# Swapping side chains on a nanobody against a Runella response regulator

The surface this nanobody covers has two parts: a proline-rich loop carrying a tryptophan, and a largely hydrophobic patch where helices and strands meet. The target is a LytR/AlgR family response regulator transcription factor from Runella.

Target sequence: MKVLPPPAWPLRADPSVPIHKIVYFEGASNYTILRFADGTKTVCSKTLKRFEECLPAEEFVRINKTYLIRRDYIQTHLSKSEILLQNGLRLKVARRRKV

Starting nanobody: QVQLQESGGGLVQAGGSLRLSCAASGRTSSIDPYGWFRKAPGKEREFVAAIRTSDGSTYYADSVKGRFAFSRDNAKNTVYLQMNSLKPEDTAVYYCVARVVLFVIGGLKFYYDYWGQGTQVTVSS

Modelled complex:
């Protein structure tokens, strides 16, 4: 059973990112776009590889050069080489990736 | 990566006291802060108290100030909520929460909040 996120802590806001709200990362050369469940985004001037190295592999999976996806955001596997995300995006899985 | 185990809930008469415990295991060195939240029937989950592990600062919801005391035992990776002068409106499931910053990239702190399963506190009139 999923537990709803708690209300905001009363501590002053920090420049911080709740990992549980990120649904996927999209790499673009020297920067990465972080996509959130509410449809918003944040841009970080670090590569997708940096995020892949830091995130738990049981929760996020690299599917190709461009995408690092939260596993439970995958709606279905359309084929061995293509997935559908909950937001309707269809993405290709690189041959050497296991999803 | 962090597991939290709460204990100490139960049934108590109004005016009584309980002490909740929350034992943390796993990657506990990165926890800051610990918190207690509560969920009462028909109400939204609400903040009760927090303690910063960096300096020991405590913070309380107005509804519990002066009655509840949050403390920490660094040696045991355990935090406590002493609840005194309990009222029927304190009846709720109490959750221990630990915030962990897992990494910093591009000047942004990336965190998870880990939750215990909750412990029931019931205050009878």
């Amino acid at each position: 059973m999923k537990v709803l996120p708690p209300p905001a802590w009363p501590l002053r806001a920090d420049p911080s990112v709740p990992i549980h709200k990120i649904v996927y990362f999209e790499g673009a050369s020297n920067y990465t776009i972080l996509r959130f469940a509410d449809g918003t985004k944040t841009v970080c001037s670090k590569t997708l590889k940096r995020f892949e190295e830091c995130l738990p592999a049981e929760e996020f999976v690299r599917i190709n050069k461009t995408y690092l996806i939260r596993r439970d955001y995958i709606q279905t596997h359309l084929s061995k080489s293509e997935i559908l995300l909950q937001n309707g995006l269809r993405l290709k899985v690189a041959r050497r990736r296991k999803v | 990566q962090v597991q939290l185990q709460e204990s100490g809930g139960g049934l108590v008469q109004a005016g009584g006291s309980l002490r909740l415990s929350c034992a943390a295991s796993g990657r506990t060195s990165s926890i800051d802060p610990y918190g207690w939240f509560r969920k009462a029937p028909g109400k939204e989950r609400e903040f009760v108290a927090a303690i910063r592990t960096s300096d020991g600062s405590t913070y309380y919801a107005d509804s519990v100030k002066g009655r509840f005391a949050f403390s920490r035992d660094n040696a045991k990776n355990t935090v406590y909520l002493q609840m005194n002068s309990l009222k029927p409106e304190d009846t709720a499931v109490y959750y221990c929460v630990a915030r962990v910053v897992l990494f910093v990239i591009g000047g942004l702190k990336f965190y998870y909040d880990y939750w215990g399963q909750g412990t029931q506190v019931t205050v009878s009139s």

Residues are numbered sequentially along each chain, not by an antibody scheme. At the start, binder framework and CDR residues surround target Trp9, while CDR3 pairs with the target backbone from Pro15 to Ile19 and reaches across to target Phe51 and Cys54.

Every complex here is modelled, and every binding outcome is a prediction from those models, not a measurement. Each candidate is built on the best design so far, called the template, and compared with it.

## Ile105Thr and Tyr112Ser

Both swaps fall in CDR3. Binder Ile105 rests against target Lys46, Arg50, Phe51 and Cys54, while Tyr112 touches target Ile19 and His20 and hydrogen-bonds to Glu59.

The candidate comes out about level in the prediction, so the template stays. Thr105 meets target Cys44, and Ser112 only grazes the surface. Neighbouring binder phenylalanines repack, which may offset the losses.

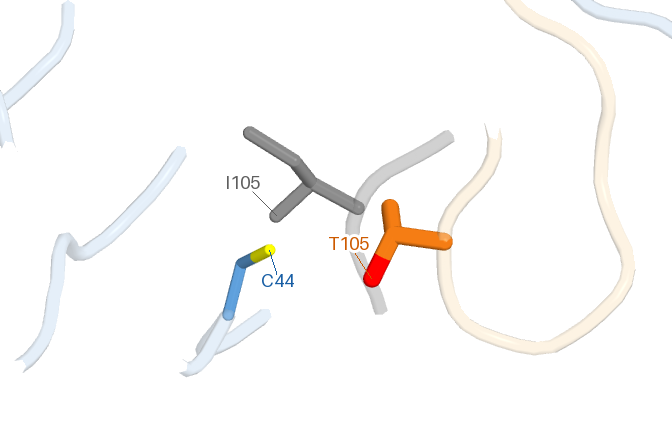
Ile105Thr near target Cys44, with the old binder laid onto the new pose, the old side chain gray, the new one orange and target residues blue. These views use one predicted model apiece and draw its polar contacts as dashes; the text counts only contacts that most of the models share.

## Gly106Pro and Tyr112Ser

Binder Gly106, which brushes target Cys44 and Lys46 from CDR3, becomes proline, and serine again replaces the tyrosine bonded to target Glu59.

The prediction hardly moves, and neither swap is kept. Pro106 finds no lasting partner and Ser112 makes little contact. Binder Gln1 and Arg27 now reach target Pro56 and Cys54, respectively, perhaps compensating.

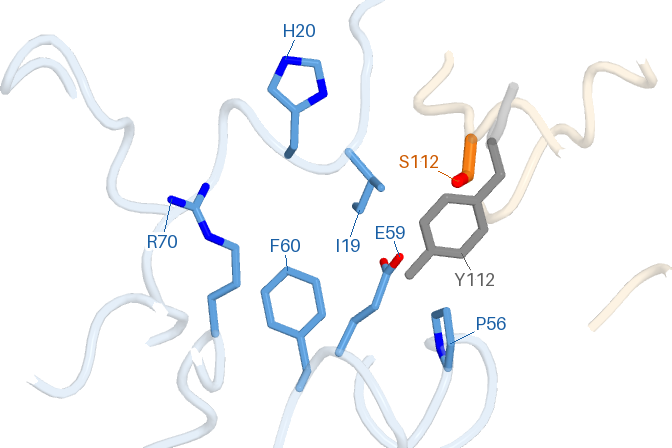
Tyr112Ser among target Ile19, His20, Pro56 and Glu59.

## Tyr111Phe and Asp113Ser

In CDR3, Tyr111 lies along target Ser16, Val17 and Pro18, with backbone hydrogen bonds to Val17 and Ile19. Binder Asp113 scarcely reaches target Trp9.

This pair comes out ahead in the prediction and becomes the template. Phe111 preserves the tyrosine's contacts, and Ser113 hydrogen-bonds to target Trp9. A small, neutral hydroxyl may suit the tryptophan's surroundings better than a carboxylate, although the candidate does not separate the swaps.

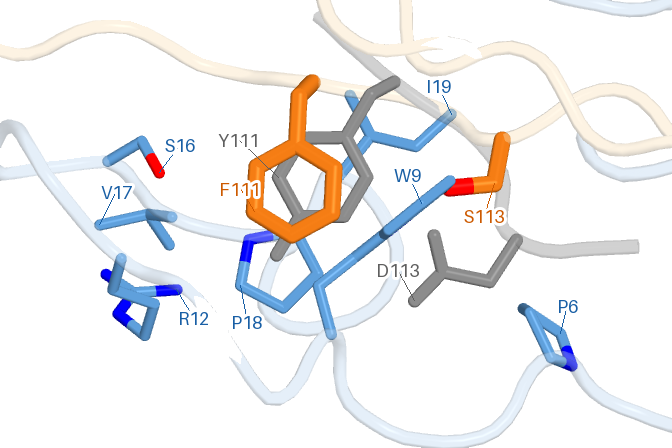
Tyr111Phe and Asp113Ser with target Trp9 and the stretch from Ser16 to Ile19.

## Arg52Asp and Lys109Ile

CDR2's Arg52 skims target Leu11 and Arg12. CDR3's Lys109 forms a salt bridge with target Asp14, touches Ser16 and pairs with the Val17 backbone.

The prediction puts this candidate far behind. Ile109 still pairs with the target backbone but cannot form a salt bridge. The pose shifts, and binder Pro33, Phe37 and Val97 lose their hold on target Trp9. Removing positive charge near target Asp14 is a plausible cause, but either swap could contribute.

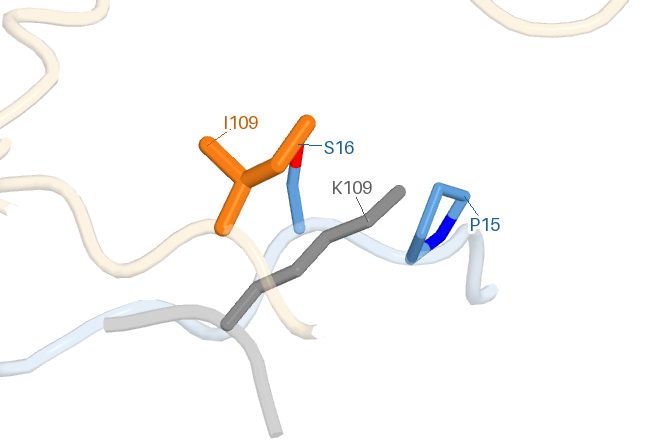
Lys109Ile beside target Pro15 and Ser16, with the old binder overlaid on the new pose.

## Tyr112Ser

Here the serine swap stands alone. In this template, binder Tyr112 leans on target Ile19, Pro56 and Glu59, hydrogen-bonding to the last.

The predicted result is roughly a tie, leaving the template unchanged. Ser112 still touches target Ile19, and binder Arg27 gains a hydrogen bond to the target Cys54 backbone. The ring seems dispensable in this setting, possibly because other contacts adjust.

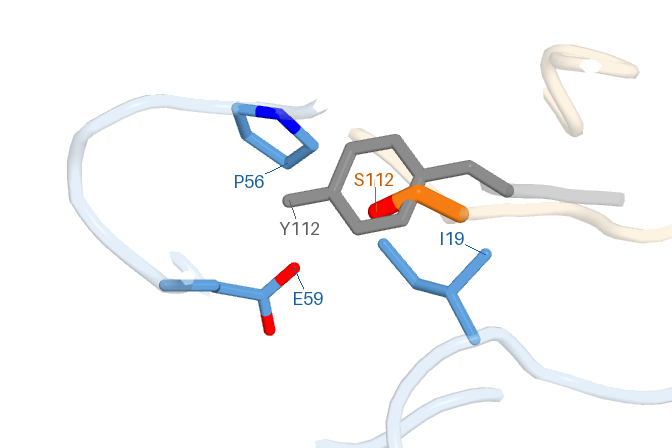
Tyr112Ser with target Ile19, Pro56 and Glu59.

## Phe110Leu

CDR3's Phe110 sits among target Val17, Ile22 and Phe36. Leucine is also hydrophobic, but smaller and not aromatic.

It comes out behind in the prediction. Leu110 contacts target Val17, Ile19 and Ile22 but no longer Phe36, suggesting that the ring's reach helps fill this patch.

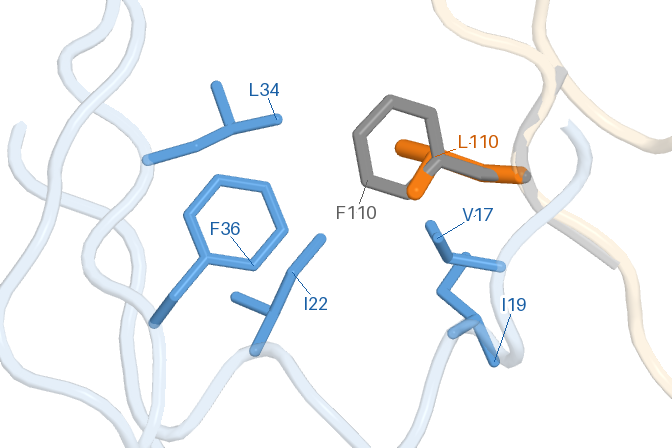
Phe110Leu among target Val17, Ile19, Ile22 and Phe36.

## Arg99Lys and Phe110Leu

The same leucine swap, opposite target Phe36, now accompanies lysine at CDR3 position 99. The original Arg99 lies against target Trp9 and forms a salt bridge with Asp14.

Together they finish about even with the template in the prediction and are not adopted. Lys99 keeps both interactions and adds a hydrogen bond to target Ser16. Since Leu110 makes the same contacts as before, lysine appears to offset its cost, perhaps through that bond.

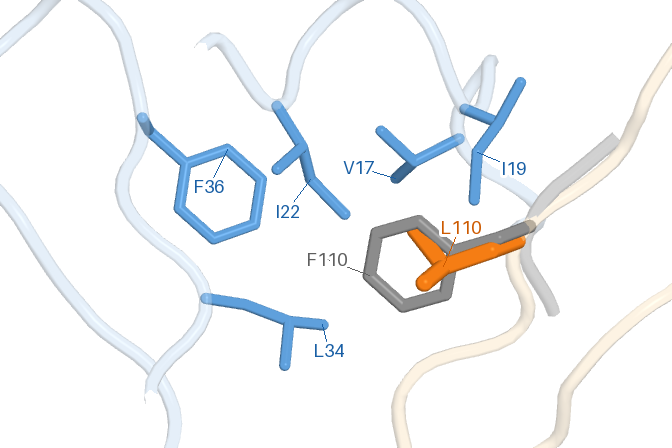
Phe110Leu in the paired candidate, with target Val17, Ile22, Leu34 and Phe36.

## Lys109Arg and Tyr112Gly

Arginine replaces the binder lysine that bridges to target Asp14, and glycine replaces the tyrosine covering target Ile19, Pro56 and Glu59.

In the prediction, the candidate falls far behind. Arg109 retains the salt bridge and adds a hydrogen bond to target Ser16, while Gly112 hardly meets target Ile19. Because this template tolerates serine at 112, ring loss alone is an unlikely explanation. Glycine may loosen CDR3, though a cost from arginine cannot be excluded.

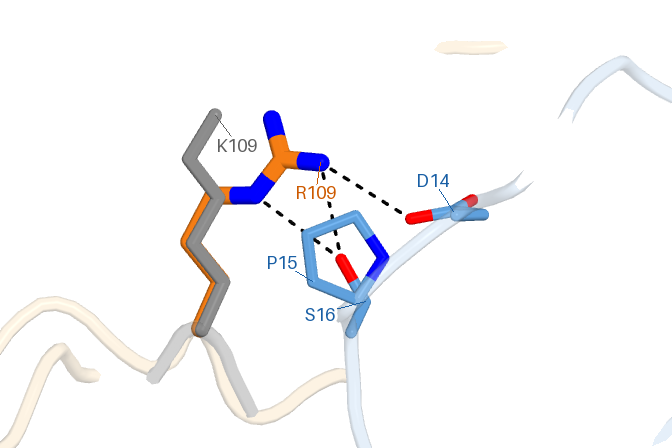
Lys109Arg beside target Asp14, Pro15 and Ser16.

## Tyr34Glu and Ile105Leu

The binder's Tyr34, in CDR1, has only glancing contact with target Trp9. Its Ile105 nestles against target Leu34, Cys44 and Phe51.

This combination comes out behind in the prediction. Glu34 remains marginal to the interface, while Leu105 contacts target Thr42 and Cys44, leaving Leu34 and Phe51. Leucine's different branching may fit less well, or the new charge may be unfavorable.

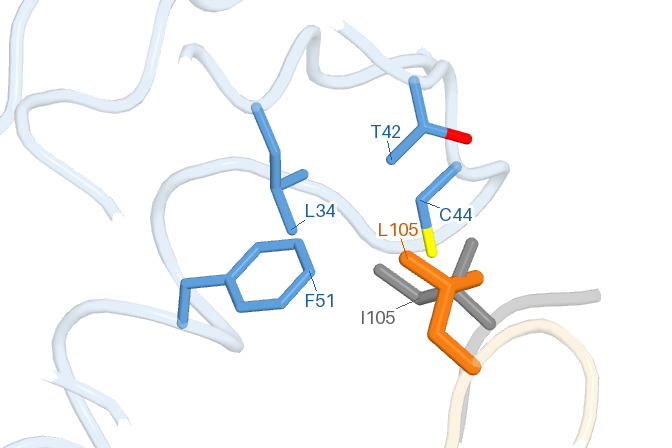
Ile105Leu among target Leu34, Thr42, Cys44 and Phe51.

## Phe110Val

A short, branched valine takes the place of the binder ring that touches target Val17, Ile22 and Phe36.

The prediction places it behind the template. Val110 reaches target Val17 and Ile19 but neither Ile22 nor Phe36. As with leucine, the smaller side chain probably leaves the patch underfilled.

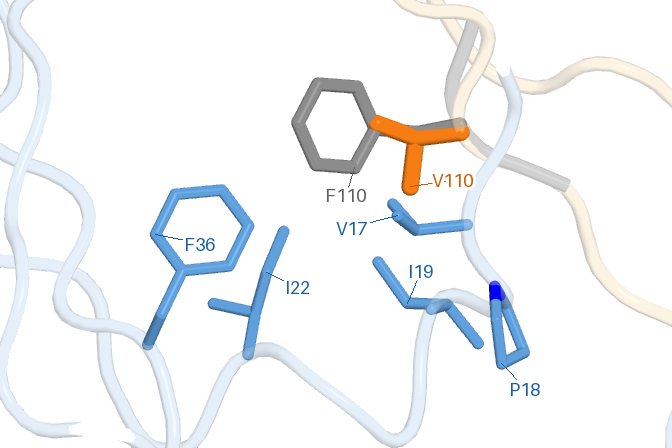
Phe110Val with target Val17, Ile19, Ile22 and Phe36.

## Phe103Tyr

CDR3's Phe103 is surrounded by target Ile19, Ile22, Phe51, Cys54 and Leu55. Tyrosine adds just a hydroxyl to its ring.

That addition leaves the candidate far behind in the prediction. Tyr103 lies against target Cys54, Leu55 and Pro56, away from the isoleucines and Phe51. Burying a hydroxyl without a partner is costly, which likely displaces the ring from this hydrophobic pocket.

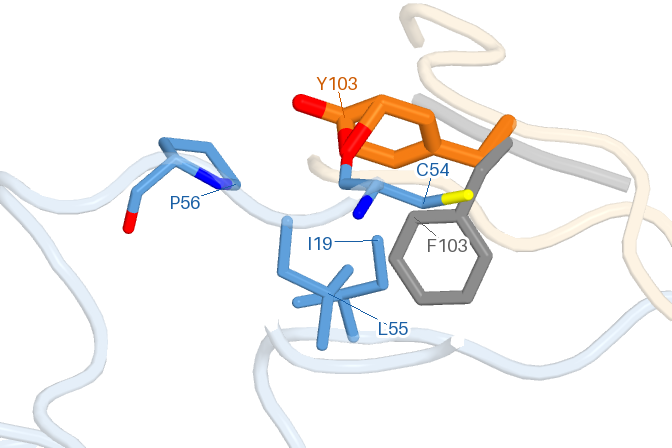
Phe103Tyr near target Ile19, Cys54, Leu55 and Pro56, with the old binder overlaid on the new pose.

## Pro33Tyr

In CDR1, Pro33 touches target Trp9 and Leu11. The swap puts a much larger side chain beside this loop.

The candidate comes out ahead in the prediction and becomes the template, carrying Phe111 and Ser113 along. Tyr33 keeps the proline's partners and extends to target Asp14, forming a hydrogen bond. Tyrosine plausibly suits this mixed surface by offering a ring to the hydrophobic residues and a hydroxyl to the acid. The predicted gain comes despite binder Asp32 now lying near the like charge of target Asp14.

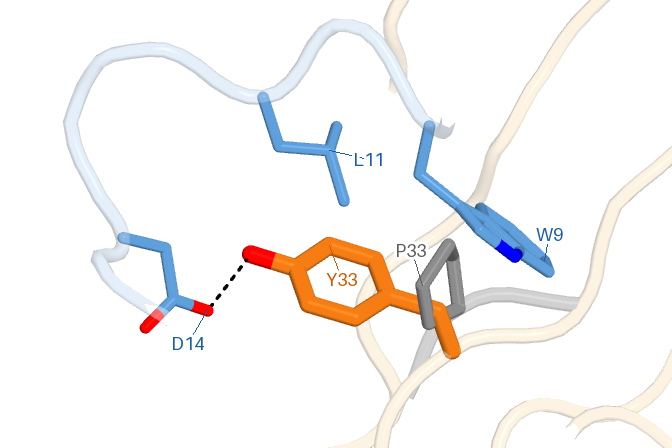
Pro33Tyr with target Trp9, Leu11 and Asp14.

## Phe111Tyr and Tyr112Ser

Binder Phe111 now touches target Trp9 as well as Ser16 through Pro18. Its neighbour Tyr112 covers target Ile19, His20, Pro56 and Glu59.

Swapping both sets the candidate behind in the prediction. Tyr111 holds the same contacts, but Ser112 has no stable partner, and binder Tyr33 loses its bond to target Asp14. The local changes point more toward position 112 than 111.

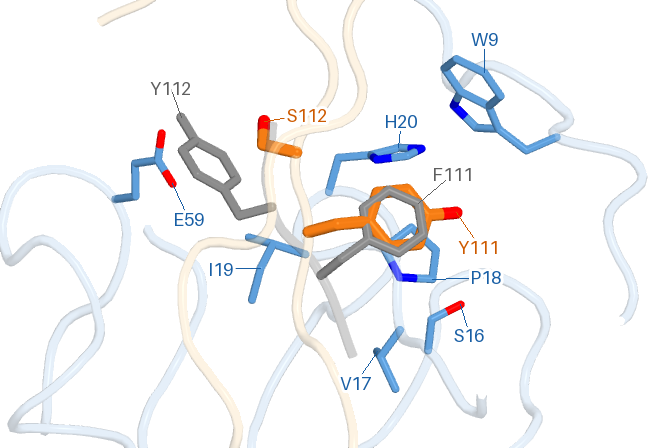
Phe111Tyr and Tyr112Ser with target Trp9, Ser16 through His20, and Glu59.

## Tyr112Ser on the Tyr33 template

Serine alone replaces binder Tyr112, removing the ring beside target His20 and the hydroxyl bonded to Glu59.

This time the swap comes out behind in the prediction, with Ser112 merely brushing target Ile19. The contacts gained elsewhere on the previous template do not appear, which may explain the difference. A swap tolerated in one template can carry a cost in the next.

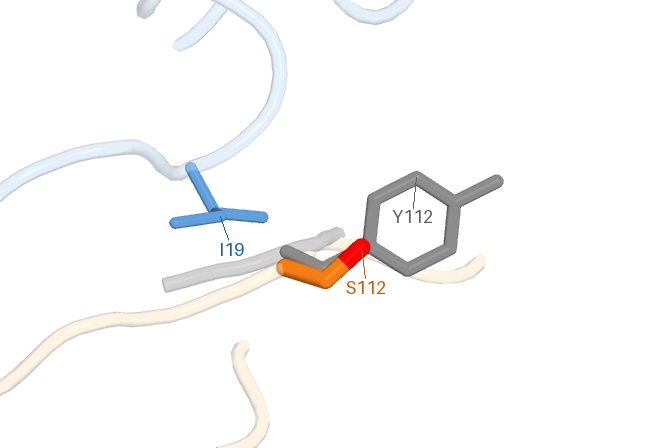
Tyr112Ser beside target Ile19, with the old binder overlaid on the new pose.

## Arg99Ala

Binder Arg99 lies on target Trp9, bridges to Asp14 and now also hydrogen-bonds to Ser16. Alanine trims it to a methyl group.

The candidate lands far behind in the prediction. Ala99 still touches target Trp9, but the polar interactions vanish and the pose shifts. Together with the lysine result, this suggests that a long, positive side chain helps anchor the binder.

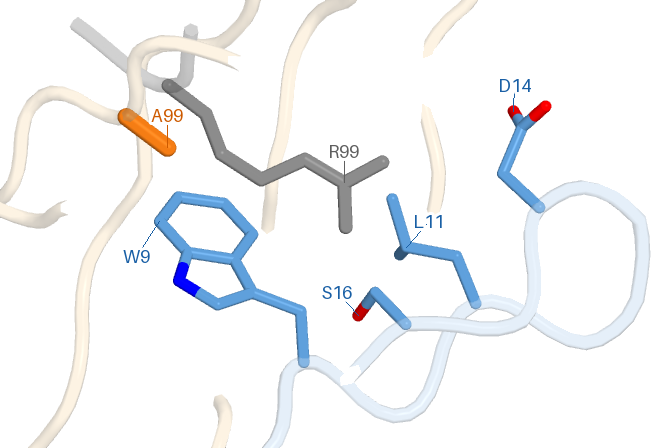
Arg99Ala among target Trp9, Leu11, Asp14 and Ser16.

## Leu108Pro

CDR3's Leu108 rests on target Pro15 and Val17, just before the binder segment that pairs with the target backbone.

With proline there, the design comes out far behind in the prediction. Pro108 touches target Thr42 instead, and binder Arg99, Phe103 and Ile105 all give up some contact. Proline's constrained backbone probably reshapes the loop, spreading the effect beyond the swapped position.

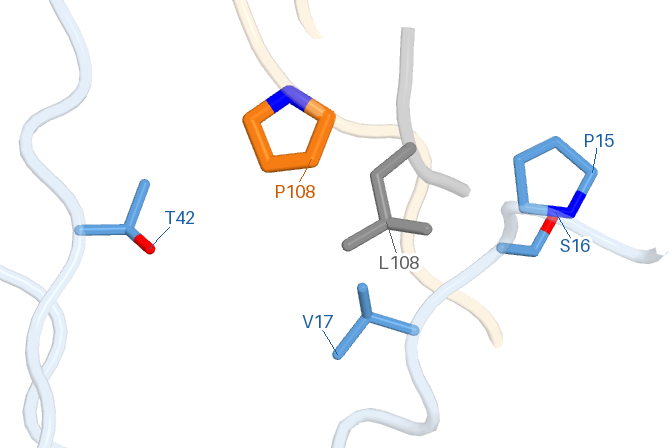
Leu108Pro with target Pro15, Ser16, Val17 and Thr42.

## Phe103Thr

Small, polar threonine replaces the binder ring seated among target Ile19, Ile22, Phe25, Phe51 and Cys54.

The prediction leaves this candidate far behind. Of those partners, Thr103 keeps only Cys54, and binder Ile105 loses target Leu34 and Cys44. Taken with the tyrosine swap, this implies that the pocket needs both bulk and a nonpolar tip.

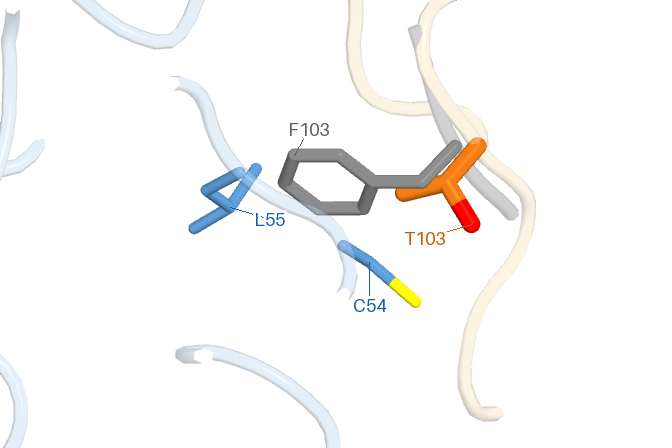
Phe103Thr near target Cys54 and Leu55, with the old binder overlaid on the new pose.

## Lys109Tyr and Tyr112Val

Both original binder residues engage target acids: Lys109 forms a salt bridge with Asp14, and Tyr112 hydrogen-bonds to Glu59 while covering nearby side chains.

The pair comes out far behind in the prediction. In a shifted pose, Tyr109 reaches target Val3, Leu4, Pro5 and Pro15, while Val112 retains only target Ile19. Binder Tyr33 also loses its bond to target Asp14. The new contacts near the target's N terminus apparently cannot repay these losses, though neither swap can be blamed alone.

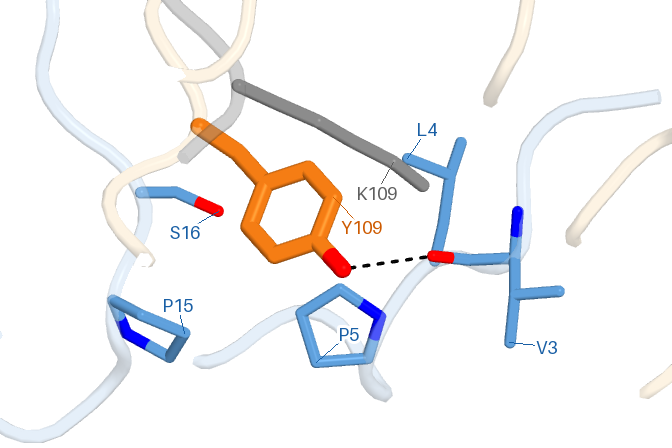
Lys109Tyr near target Val3, Leu4, Pro5 and Pro15, with the old binder overlaid on the new pose.

## Gly106Glu and Phe111Tyr

Binder Gly106 has no consistent target contact, whereas Phe111 lies along target Trp9 and Ser16 through Pro18.

The prediction is essentially unchanged, and the template stands. Glu106 stays clear of the target, and Tyr111 reproduces the phenylalanine's packing and backbone bonds. Either ring seems acceptable at 111, hinting, without proving, that Ser113 supplies the earlier paired gain.

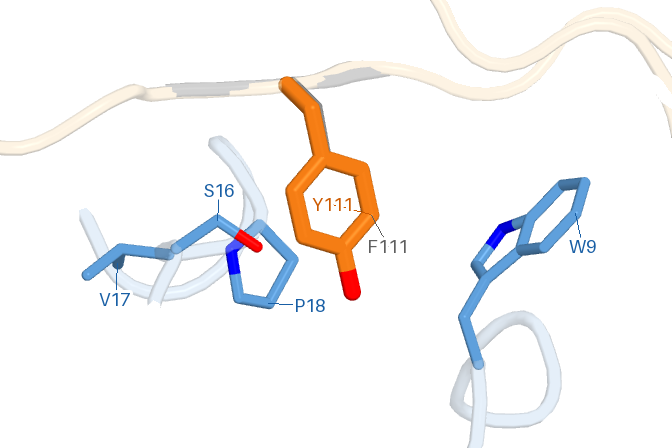
Phe111Tyr beside target Trp9, Ser16, Val17 and Pro18.

## The final design: Pro33Tyr, Tyr111Phe and Asp113Ser

The best design overall carries these three swaps. It comes out far ahead of the starting nanobody in the prediction, and its interface is modelled with confidence.

Final sequence: QVQLQESGGGLVQAGGSLRLSCAASGRTSSIDYYGWFRKAPGKEREFVAAIRTSDGSTYYADSVKGRFAFSRDNAKNTVYLQMNSLKPEDTAVYYCVARVVLFVIGGLKFFYSYWGQGTQVTVSS

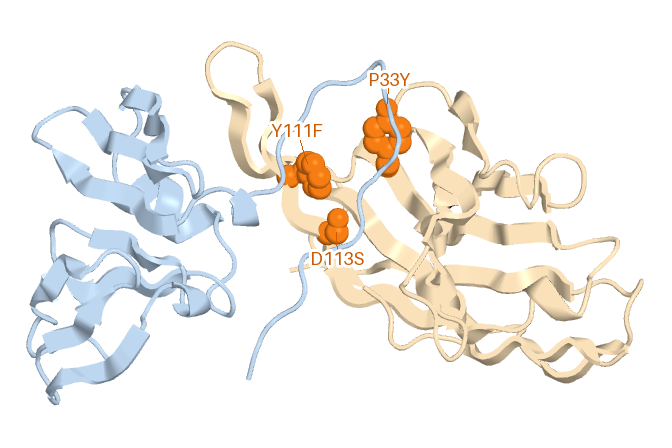
The final complex, with the target pale blue, the binder pale orange and the side chains changed from the start as orange spheres.

## What this target wants from a binder

Around target Trp9 and Asp14, the predictions favor packing combined with polar partners: tyrosine at binder position 33, a long positive side chain at 99 and probably serine at 113. Binder Lys109 also seems worth keeping, although its replacements all come paired with other swaps.

On the hydrophobic patch, they favor phenylalanine at binder positions 103 and 110, supported by Leu108 and, less certainly, Ile105. Binder position 111 appears to accept phenylalanine or tyrosine, both of which preserve backbone pairing with the target. At 112, tyrosine facing target Glu59 is preferred to serine once Tyr33 is present.

The predictions argue against a hydroxyl-bearing side chain at binder position 103, shrinking 110 on its own, alanine at 99 and proline at 108. Glycine at 112 is also suspect. Position 106, which hardly meets the target, appears to leave room for variation.